The starting design was a 91-residue minibinder modelled against an HNH endonuclease family protein from an unclassified Curtobacterium.

Target sequence: MLSGTLVSPYTGATIDFVRGNTTSTLVQIDHVVALENAWRTGAQQLSQREREALANDPENLFAVDGHSNSQKRSGDAATWLPADKAFRCTYVEHQVSVKSSYRLWVTPAERDAMTRILRNC

Starting binder sequence: MLRRLLDALRRYTYDPNEPNNPDNPGPPLPIDSPEDREGLREMAEPSPAQAAHVFRQLGPPDEPMIFVSSESGQRVRVWRDERGRIRSERL

Backbone model:
């Protein structure tokens, strides 16, 4: 049994974890554009192959701390942003890139939040 | 790059003041049928690509791990085989 560390991009903090059958709850895979958000904003109009590409796109995937992921849930940039302000540019850039690649749309509130972050990058 | 991202946002933003504009996406859609829920669940299933990405981010050593999809509850065992390829199996 071996141990490992992750610096969560959402917090900038180090997570120590134990690899094995039961220890992954501290480290979770987050879809930067949450799949429920994607479903509501265009994924219903995609083919099954396109939906699989969206869910498995490395641009849409980060290993993160479970606490941040629980707070985020299916939120967009208007409802949740990473606590680590230094990661917010990358976070929003990935969201816009993924939404553009898969023809997903945003609300005005989401756009305004994303634009505010991007202008300061 | 920044201009391209801002232009994409302008192109893909729902505008509630122009409901009849064919270039305007609608409001976020509901998830209200069994087919919608099944489609979302199938999209959320863990895959080799997700496992590979996590393994690379966590780095060595390559001890097998079990991931649980928070969206579907599906459990997936992930490991690196003798040729260095990342493998997975649903449990």
């Amino acid at each position: 049994m071996l141990s490992g560390t992750l610096v969560s991009p959402y917090t900038g903090a180090t997570i120590d974890f134990v690899r094995g059958n039961t220890t992954s709850t501290l480290v979770q895979i987050d879809h930067v554009v949450a799949l429920e958000n994607a479903w509501r904003t265009g994924a219903q109009q995609l083919s099954q192959r396109e939906r699989e590409a969206l869910a498995n796109d490395p641009e849409n995937l980060f290993a993160v701390d479970g606490h941040s992921n629980s707070q985020k849930r299916s939120g967009d940039a208007a409802t949740w942003l990473p606590a680590d302000k230094a990661f917010r540019c990358t976070y929003v850039e990935h969201q816009v890139s993924v939404k553009s690649s898969y023809r997903l749309w945003v609300t005005p509130a989401e756009r305004d939040a994303m634009t505010r972050i991007l202008r300061n990058c | 790059m920044l201009r391209r991202l801002l232009d994409a946002l302008r192109r893909y933003t729902y505008d509630p003041n122009e409901p009849n504009n064919p270039d305007n996406p609608g409001p976020p859609l509901p998830i209200d049928s069994p087919e919608d829920r099944e489609g979302l669940r199938e999209m959320a299933e863990p895959s080799p690509a997700q496992a590979a990405h996590v393994f690379r981010q966590l780095g060595p050593p390559d001890e097998p791990m079990i991931f649980v999809s928070s969206e579907s509850g599906q459990r997936v065992r992930v490991w690196r085989d003798e040729r260095g390829r990342i493998r997975s199996e649903r449990l």

The binder's first helix laid Leu5 and Leu9 against a nonpolar patch around target Val96, and the following loop made backbone hydrogen bonds with target Val106 and Arg40. Its second helix ran from target Trp39 past Asn56 to Leu61, and its first strand brought Phe67 against target Ile29. All structures and binding outcomes here were computed from models of the complex, not measured.

## Round 1: positions 13, 43 and 59

Editing threonine 13 to histidine, methionine 43 to phenylalanine and glycine 59 to glutamate left predicted binding about the same. Phe43 reached further than methionine, adding target Ala38, Leu54 and Ala55, while His13 traded contact with target Val106 and Pro108 for a hydrogen bond to Arg111. Gains and losses may have cancelled, and the starting design remained the current lead.

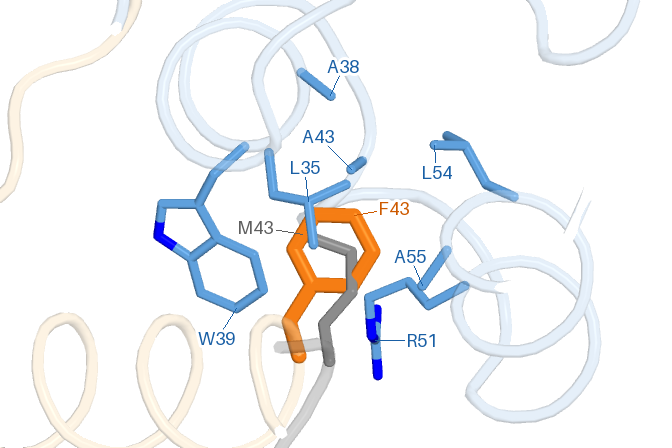
Methionine 43 to phenylalanine near target Leu35, Trp39 and Arg51, with the old side chain gray, the new one orange and target residues blue. Throughout, dashed lines are the polar contacts of just the one model drawn; some don't hold up in repeat predictions, and the text doesn't count them.

## Round 2: positions 29, 58 and 68

Leucine 29 to arginine, leucine 58 to phenylalanine and valine 68 to arginine made no appreciable difference to predicted binding and were not kept. Arg29 gave up leucine's contact with target Trp105 but retained the backbone pairing with target Arg40, which needs no particular side chain. Arg68 gained a backbone bond to target Ile29, and Phe58 exchanged target Phe17 for Val27 and Ala63.

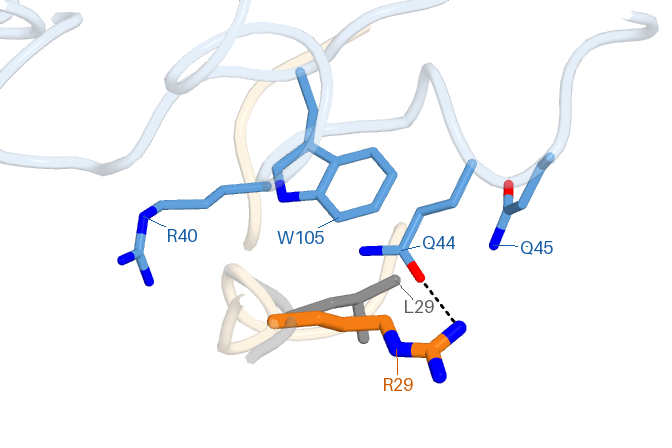
Leucine 29 to arginine beside target Arg40, Gln44 and Trp105.

## Round 3: positions 54, 57 and 66

Together, valine 54 to leucine, glutamine 57 to arginine and isoleucine 66 to threonine were predicted to improve binding, and this design became the current lead. Valine had touched only target Ile29; the longer leucine also reached Leu61, Phe62 and Ala63, plausibly filling a nonpolar hollow. Arg57 bonded to the backbone of target Leu61 instead of Ala63, and Thr66 settled against target Leu26. No edit could be credited alone.

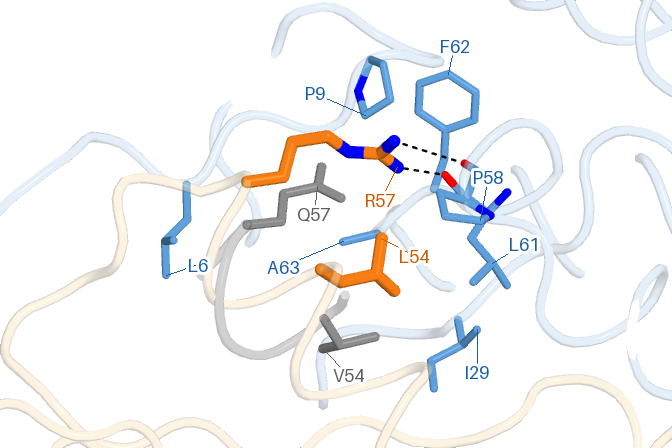
Valine 54 to leucine and glutamine 57 to arginine near target Ile29, Leu61, Phe62 and Ala63.

## Round 4: positions 9, 30 and 75

Leucine 9 to tyrosine, proline 30 to glycine and arginine 75 to isoleucine were predicted to impair binding and were dropped. The complex could not be modelled reliably. Leu9 had nestled among target Val96, Arg111 and Met114, where tyrosine may have been too bulky; the other replaced residues had only grazed the target.

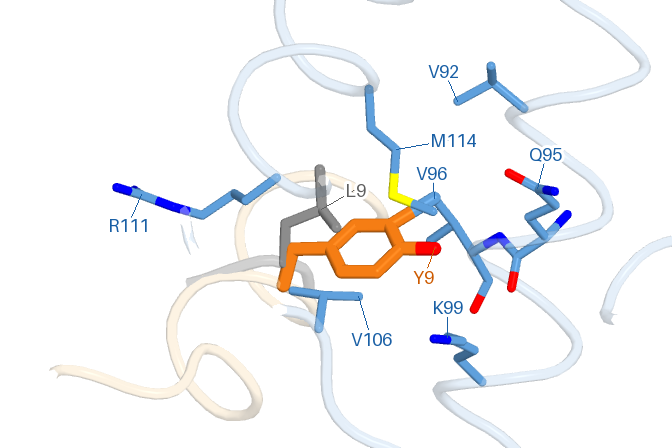
Leucine 9 to tyrosine near target Val96, Arg111 and Met114.

## Round 5: positions 42 and 61

With glutamate 42 to tyrosine and proline 61 to phenylalanine, predicted binding was impaired, so the current lead stood. Tyr42, like glutamate, only brushed target Gln48. Phe61 gained contact with target Gly4 and Leu6, while binder Leu54 lost target Ala63. These small changes did not clearly explain the result.

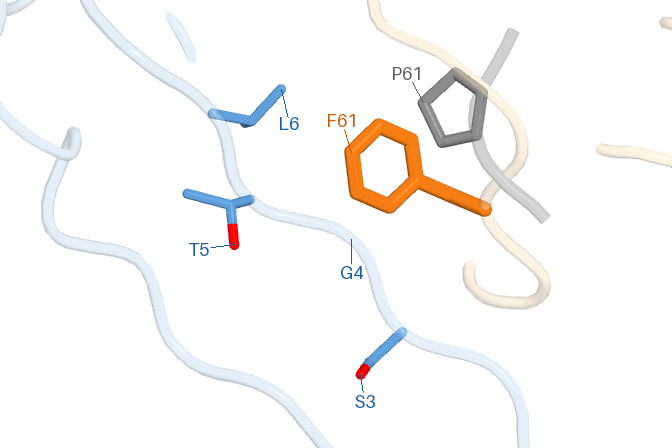
Proline 61 to phenylalanine beside target Ser3, Gly4 and Leu6.

## Round 6: positions 29, 31 and 65

Leucine 29 to glycine, isoleucine 31 to proline and methionine 65 to serine were predicted to impair binding and were discarded. The binder shifted on the target. Gly29 lost the backbone bonds to target Arg40, Pro31 lost isoleucine's hold on target Glu36, Trp39 and Arg40, and Ser65 left target Leu6 and Val27. Removing so much nonpolar surface probably loosened the fit.

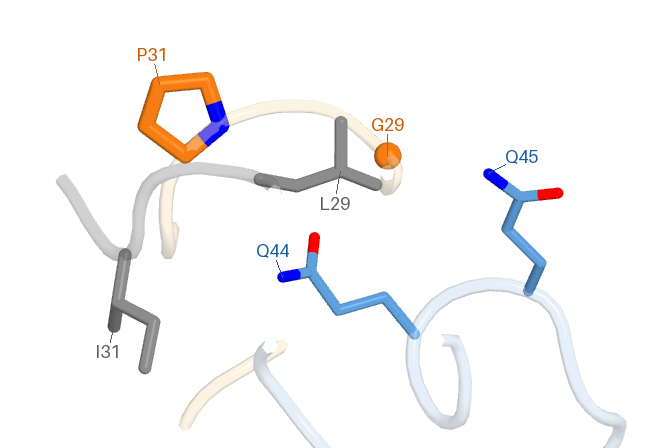
Leucine 29 to glycine and isoleucine 31 to proline near target Gln44 and Gln45, with the old binder laid onto the new pose.

## Round 7: positions 9, 68 and 70

The combination of leucine 9 to lysine, valine 68 to isoleucine and serine 70 to methionine was predicted to impair binding and was set aside. Charged Lys9 withdrew from target Val96 and Met114. In the current lead, Val68 and Ser70 paired with the target strand at Val27 and Ile29, and Ser70 also bonded to target Asn69. These hydrogen bonds disappeared, so damage at either site could have been responsible.

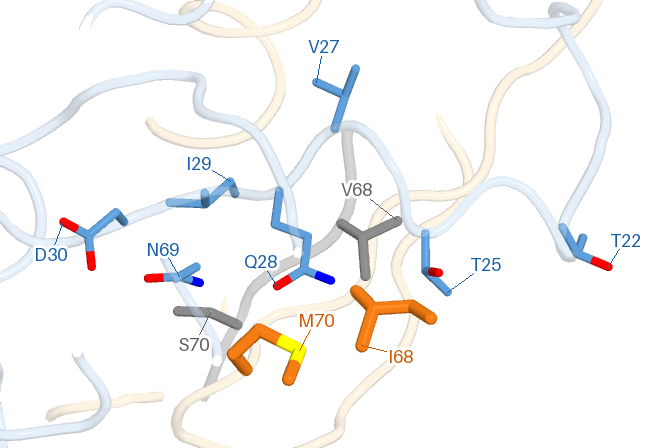
Valine 68 to isoleucine and serine 70 to methionine along target Val27, Gln28, Ile29 and Asn69.

## Round 8: positions 35, 57 and 67

Glutamate 35 to isoleucine, arginine 57 to glutamine and phenylalanine 67 to asparagine impaired predicted binding, leaving the current lead in place. Gln57 returned to target Ala63, and binder Leu54 lost target Leu61 and Phe62. Small, polar Asn67 only skimmed target Val27 and Ile29, which phenylalanine had covered. Both losses plausibly mattered more than position 35, which had little contact to lose.

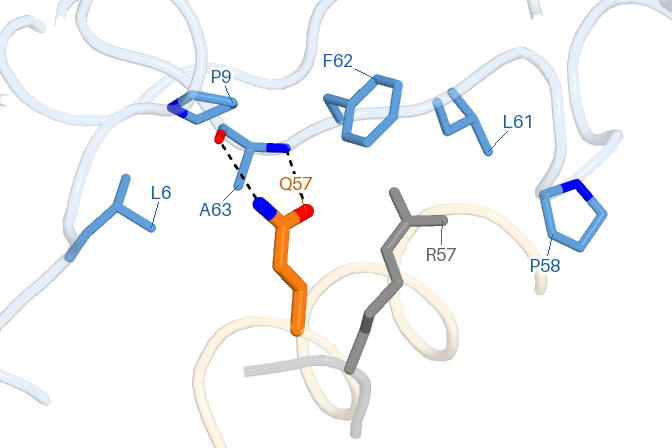
Arginine 57 to glutamine near target Pro58, Leu61 and Ala63.

## Round 9: positions 8, 62 and 67

Alanine 8 to glycine, aspartate 62 to glutamate and phenylalanine 67 to serine were predicted to impair binding severely and were rejected. No dependable placement emerged. Serine removed the ring that had covered target Val27 and Ile29, glycine may have destabilized the first helix, and Asp62's contact with target Ser3 may also have suffered.

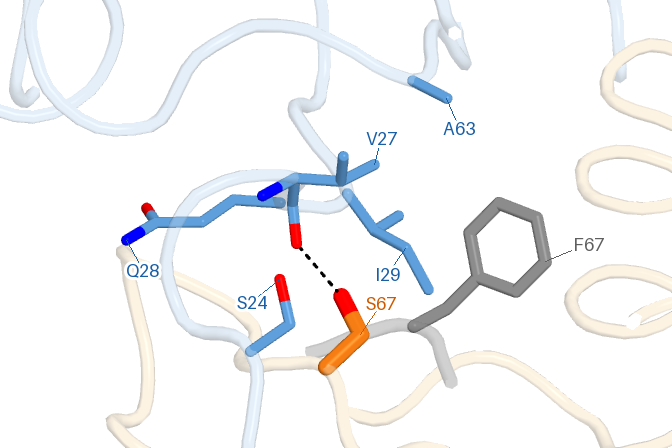
Phenylalanine 67 to serine near target Val27 and Ile29.

## Round 10: positions 2, 29 and 54

Changing leucine 2 to valine, leucine 29 to phenylalanine and leucine 54 to isoleucine was predicted to impair binding, and none was kept. Val2 still touched target Leu118, and Phe29 added target Gln45. Ile54, however, reached only target Ile29, as valine had. Both branch close to the backbone, suggesting that this hollow favored leucine's shape over mere hydrophobicity. Binder Glu71 also approached the like-charged target Asp30.

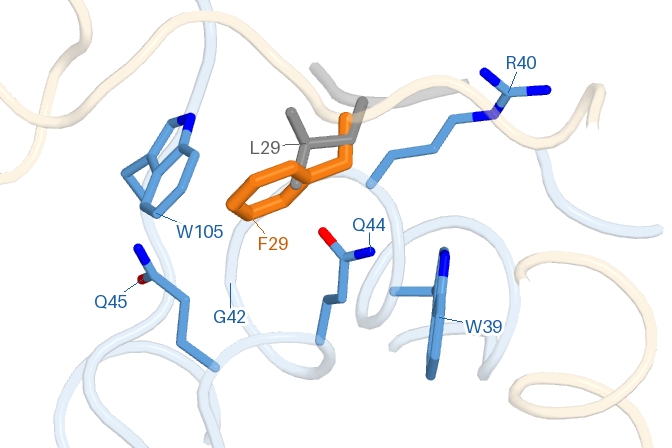
Leucine 29 to phenylalanine among target Arg40, Gln44, Gln45 and Trp105.

## Round 11: positions 6, 40 and 65

After leucine 6 to methionine, leucine 40 to lysine and methionine 65 to phenylalanine, predicted binding was essentially unchanged, and the current lead stayed. Met6 preserved leucine's contacts. Lys40 lost target Leu35 but still lay against Trp39 and formed a salt bridge with Glu36, perhaps a fair exchange. Phe65 moved from target Leu6 and Val27 to Phe17, Arg19 and Ser24.

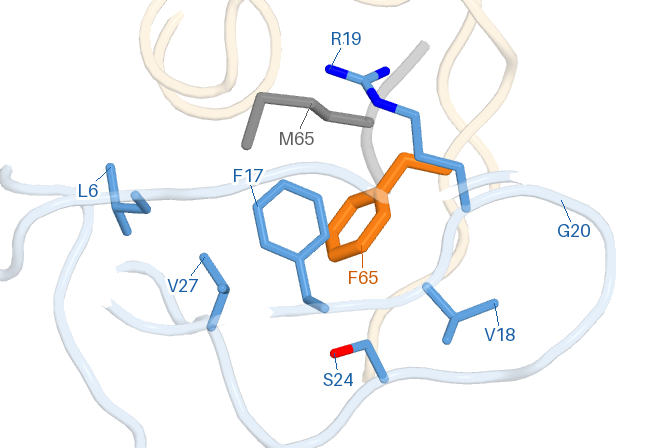
Methionine 65 to phenylalanine near target Leu6, Phe17, Arg19 and Val27.

## Round 12: positions 14, 40 and 67

Tyrosine 14 to serine, leucine 40 to glycine and phenylalanine 67 to tyrosine were predicted to impair binding greatly and were dropped. The binder's position became uncertain. Tyr14 had bonded to target Val106 through its backbone, but glycine removed the side chain covering target Leu35, Glu36 and Trp39, and Tyr67 brought a hydroxyl to a nonpolar site. The blame could not be divided.

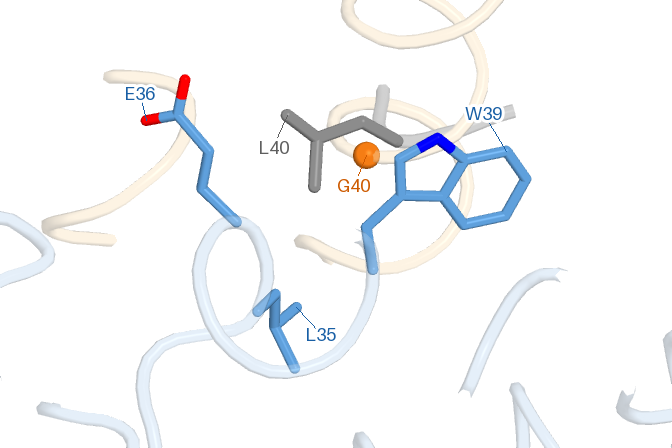
Leucine 40 to glycine beside target Leu35, Glu36 and Trp39.

## Round 13: positions 3 and 46

Arginine 3 to glutamate and proline 46 to histidine were predicted to improve binding, giving a new current lead. Position 3 made no lasting target contact before or after. His46 lay against target Glu52 and Asn56, polar partners suited to its ring, which proline had not engaged. That made it the likelier contributor, although an indirect effect of Glu3 remained possible.

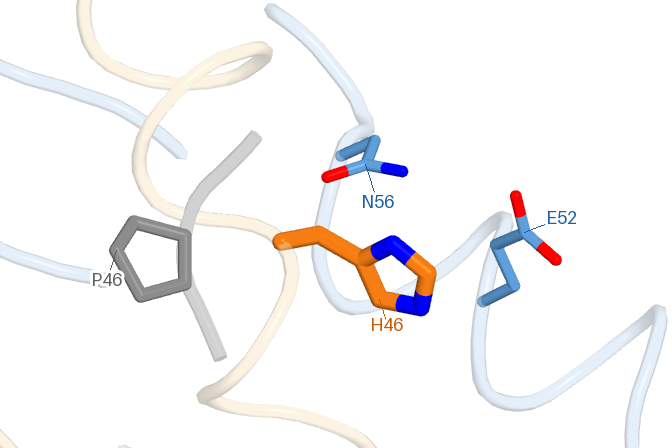
Proline 46 to histidine beside target Glu52 and Asn56.

## Round 14: positions 29 and 69

Pairing leucine 29 to arginine with serine 69 to leucine sharply impaired predicted binding, and neither was kept. Arg29 preserved the backbone pairing with target Arg40. Leu69 pressed against target Ile29, which serine had only brushed, while binder Gln50 lost that residue and binder Arg57 lost its bonds to target Pro58 and Leu61. Since Arg29 was tolerated in round 2, crowding by Leu69 seemed the likelier cause.

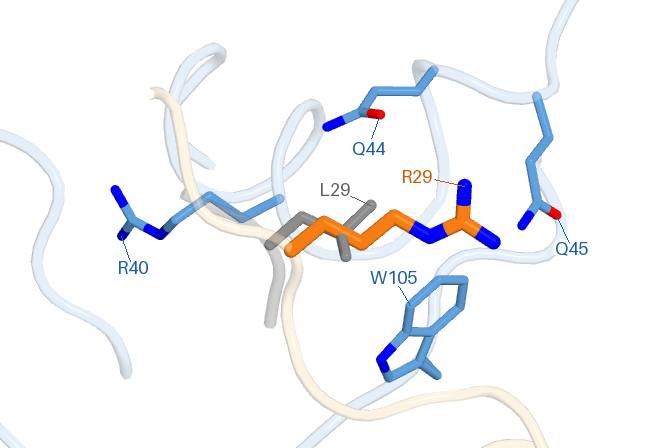
Leucine 29 to arginine near target Arg40, Gln44 and Gln45.

## Round 15: positions 8, 29 and 53

Alanine 8 to phenylalanine, leucine 29 to arginine and histidine 53 to phenylalanine were predicted to improve binding, and all entered the current lead. Phe8 spread over target Val96, Lys99 and Ser100, a surface alanine had hardly reached. Phe53 covered target Pro58 and Leu61, whereas histidine had only grazed Asn56. The rings plausibly buried more nonpolar surface. Arg29 made the same contacts as in round 14 and may simply have been tolerated.

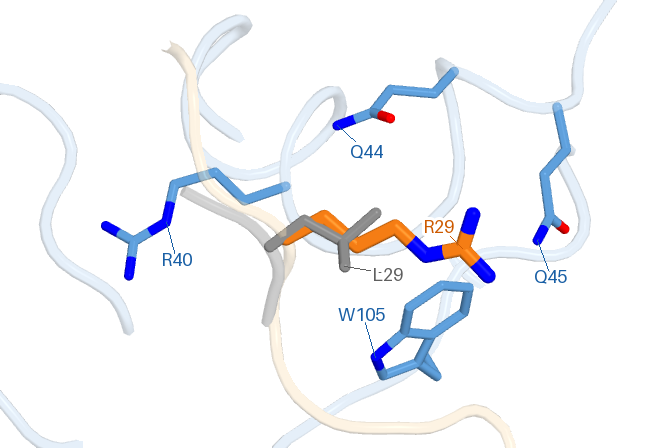
Leucine 29 to arginine alongside target Arg40, Gln44 and Trp105.

## Round 16: positions 8 and 70

Phenylalanine 8 to methionine and serine 70 to aspartate were predicted to impair binding markedly and were discarded. Met8 lost target Lys99. Asp70 kept the bond to target Asn69 but lost those to Ile29 and placed a negative charge near target Asp30. Repulsion and broken strand pairing offered a likely explanation.

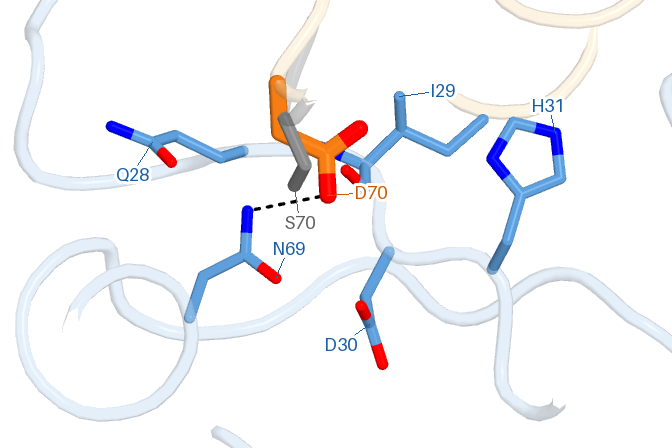
Serine 70 to aspartate near target Ile29, Asp30 and Asn69.

## Round 17: positions 42 and 67

With glutamate 42 to alanine and phenylalanine 67 to tyrosine, binding was predicted to be impaired, and the current lead held. Ala42 largely lost glutamate's contact with target Gln48. Tyr67 left target Val27 and only skimmed Ile29, perhaps because its hydroxyl suited that nonpolar surface poorly.

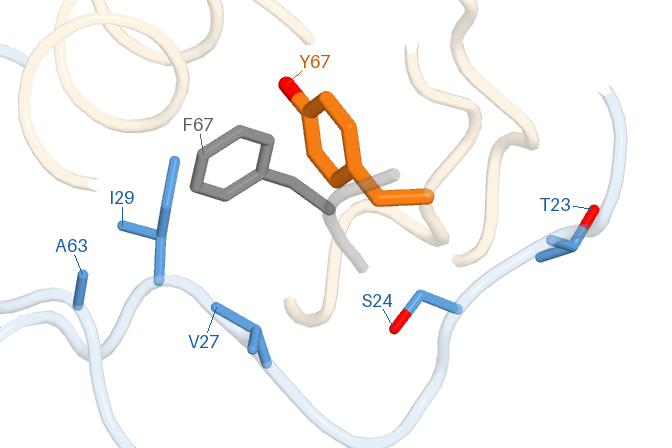
Phenylalanine 67 to tyrosine near target Ser24, Val27 and Ile29.

## The final design and the target's preferences

The best design overall came from round 15 and carried the edits of rounds 3, 13 and 15. It was predicted to bind far better than the start, with a confidently modelled interface.

Final binder sequence: MLERLLDFLRRYTYDPNEPNNPDNPGPPRPIDSPEDREGLREMAEHSPAQAAFLFRRLGPPDEPMTFVSSESGQRVRVWRDERGRIRSERL

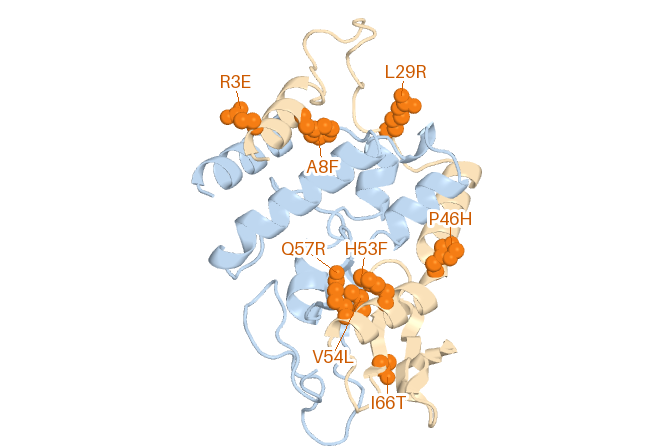
The final complex, with the target pale blue, the binder pale orange and side chains that differ from the start as orange spheres.

The predictions favored nonpolar cover at several target patches: binder Phe8 and Leu9 around target Val96, binder Ile31 and Leu40 against target Trp39, binder Phe53 and Leu54 around target Leu61, and binder Phe67 over target Val27 and Ile29. Polar contacts complemented these, with binder His46 beside target Glu52 and Asn56, binder Arg57 bonding to the backbone of target Pro58 and Leu61, and binder Val68 and Ser70 pairing with the target strand. Binder position 29 accepted leucine or arginine, both preserving the backbone bond to target Arg40, and position 40 tolerated lysine.

The predictions disfavored glycine at binder positions 8, 29 and 40, tyrosine or lysine at 9, early branching at 54, polar groups at 67, bulk at 69 or 70, and negative charge near target Asp30. Because edits always came in groups, each of these preferences remained an inference.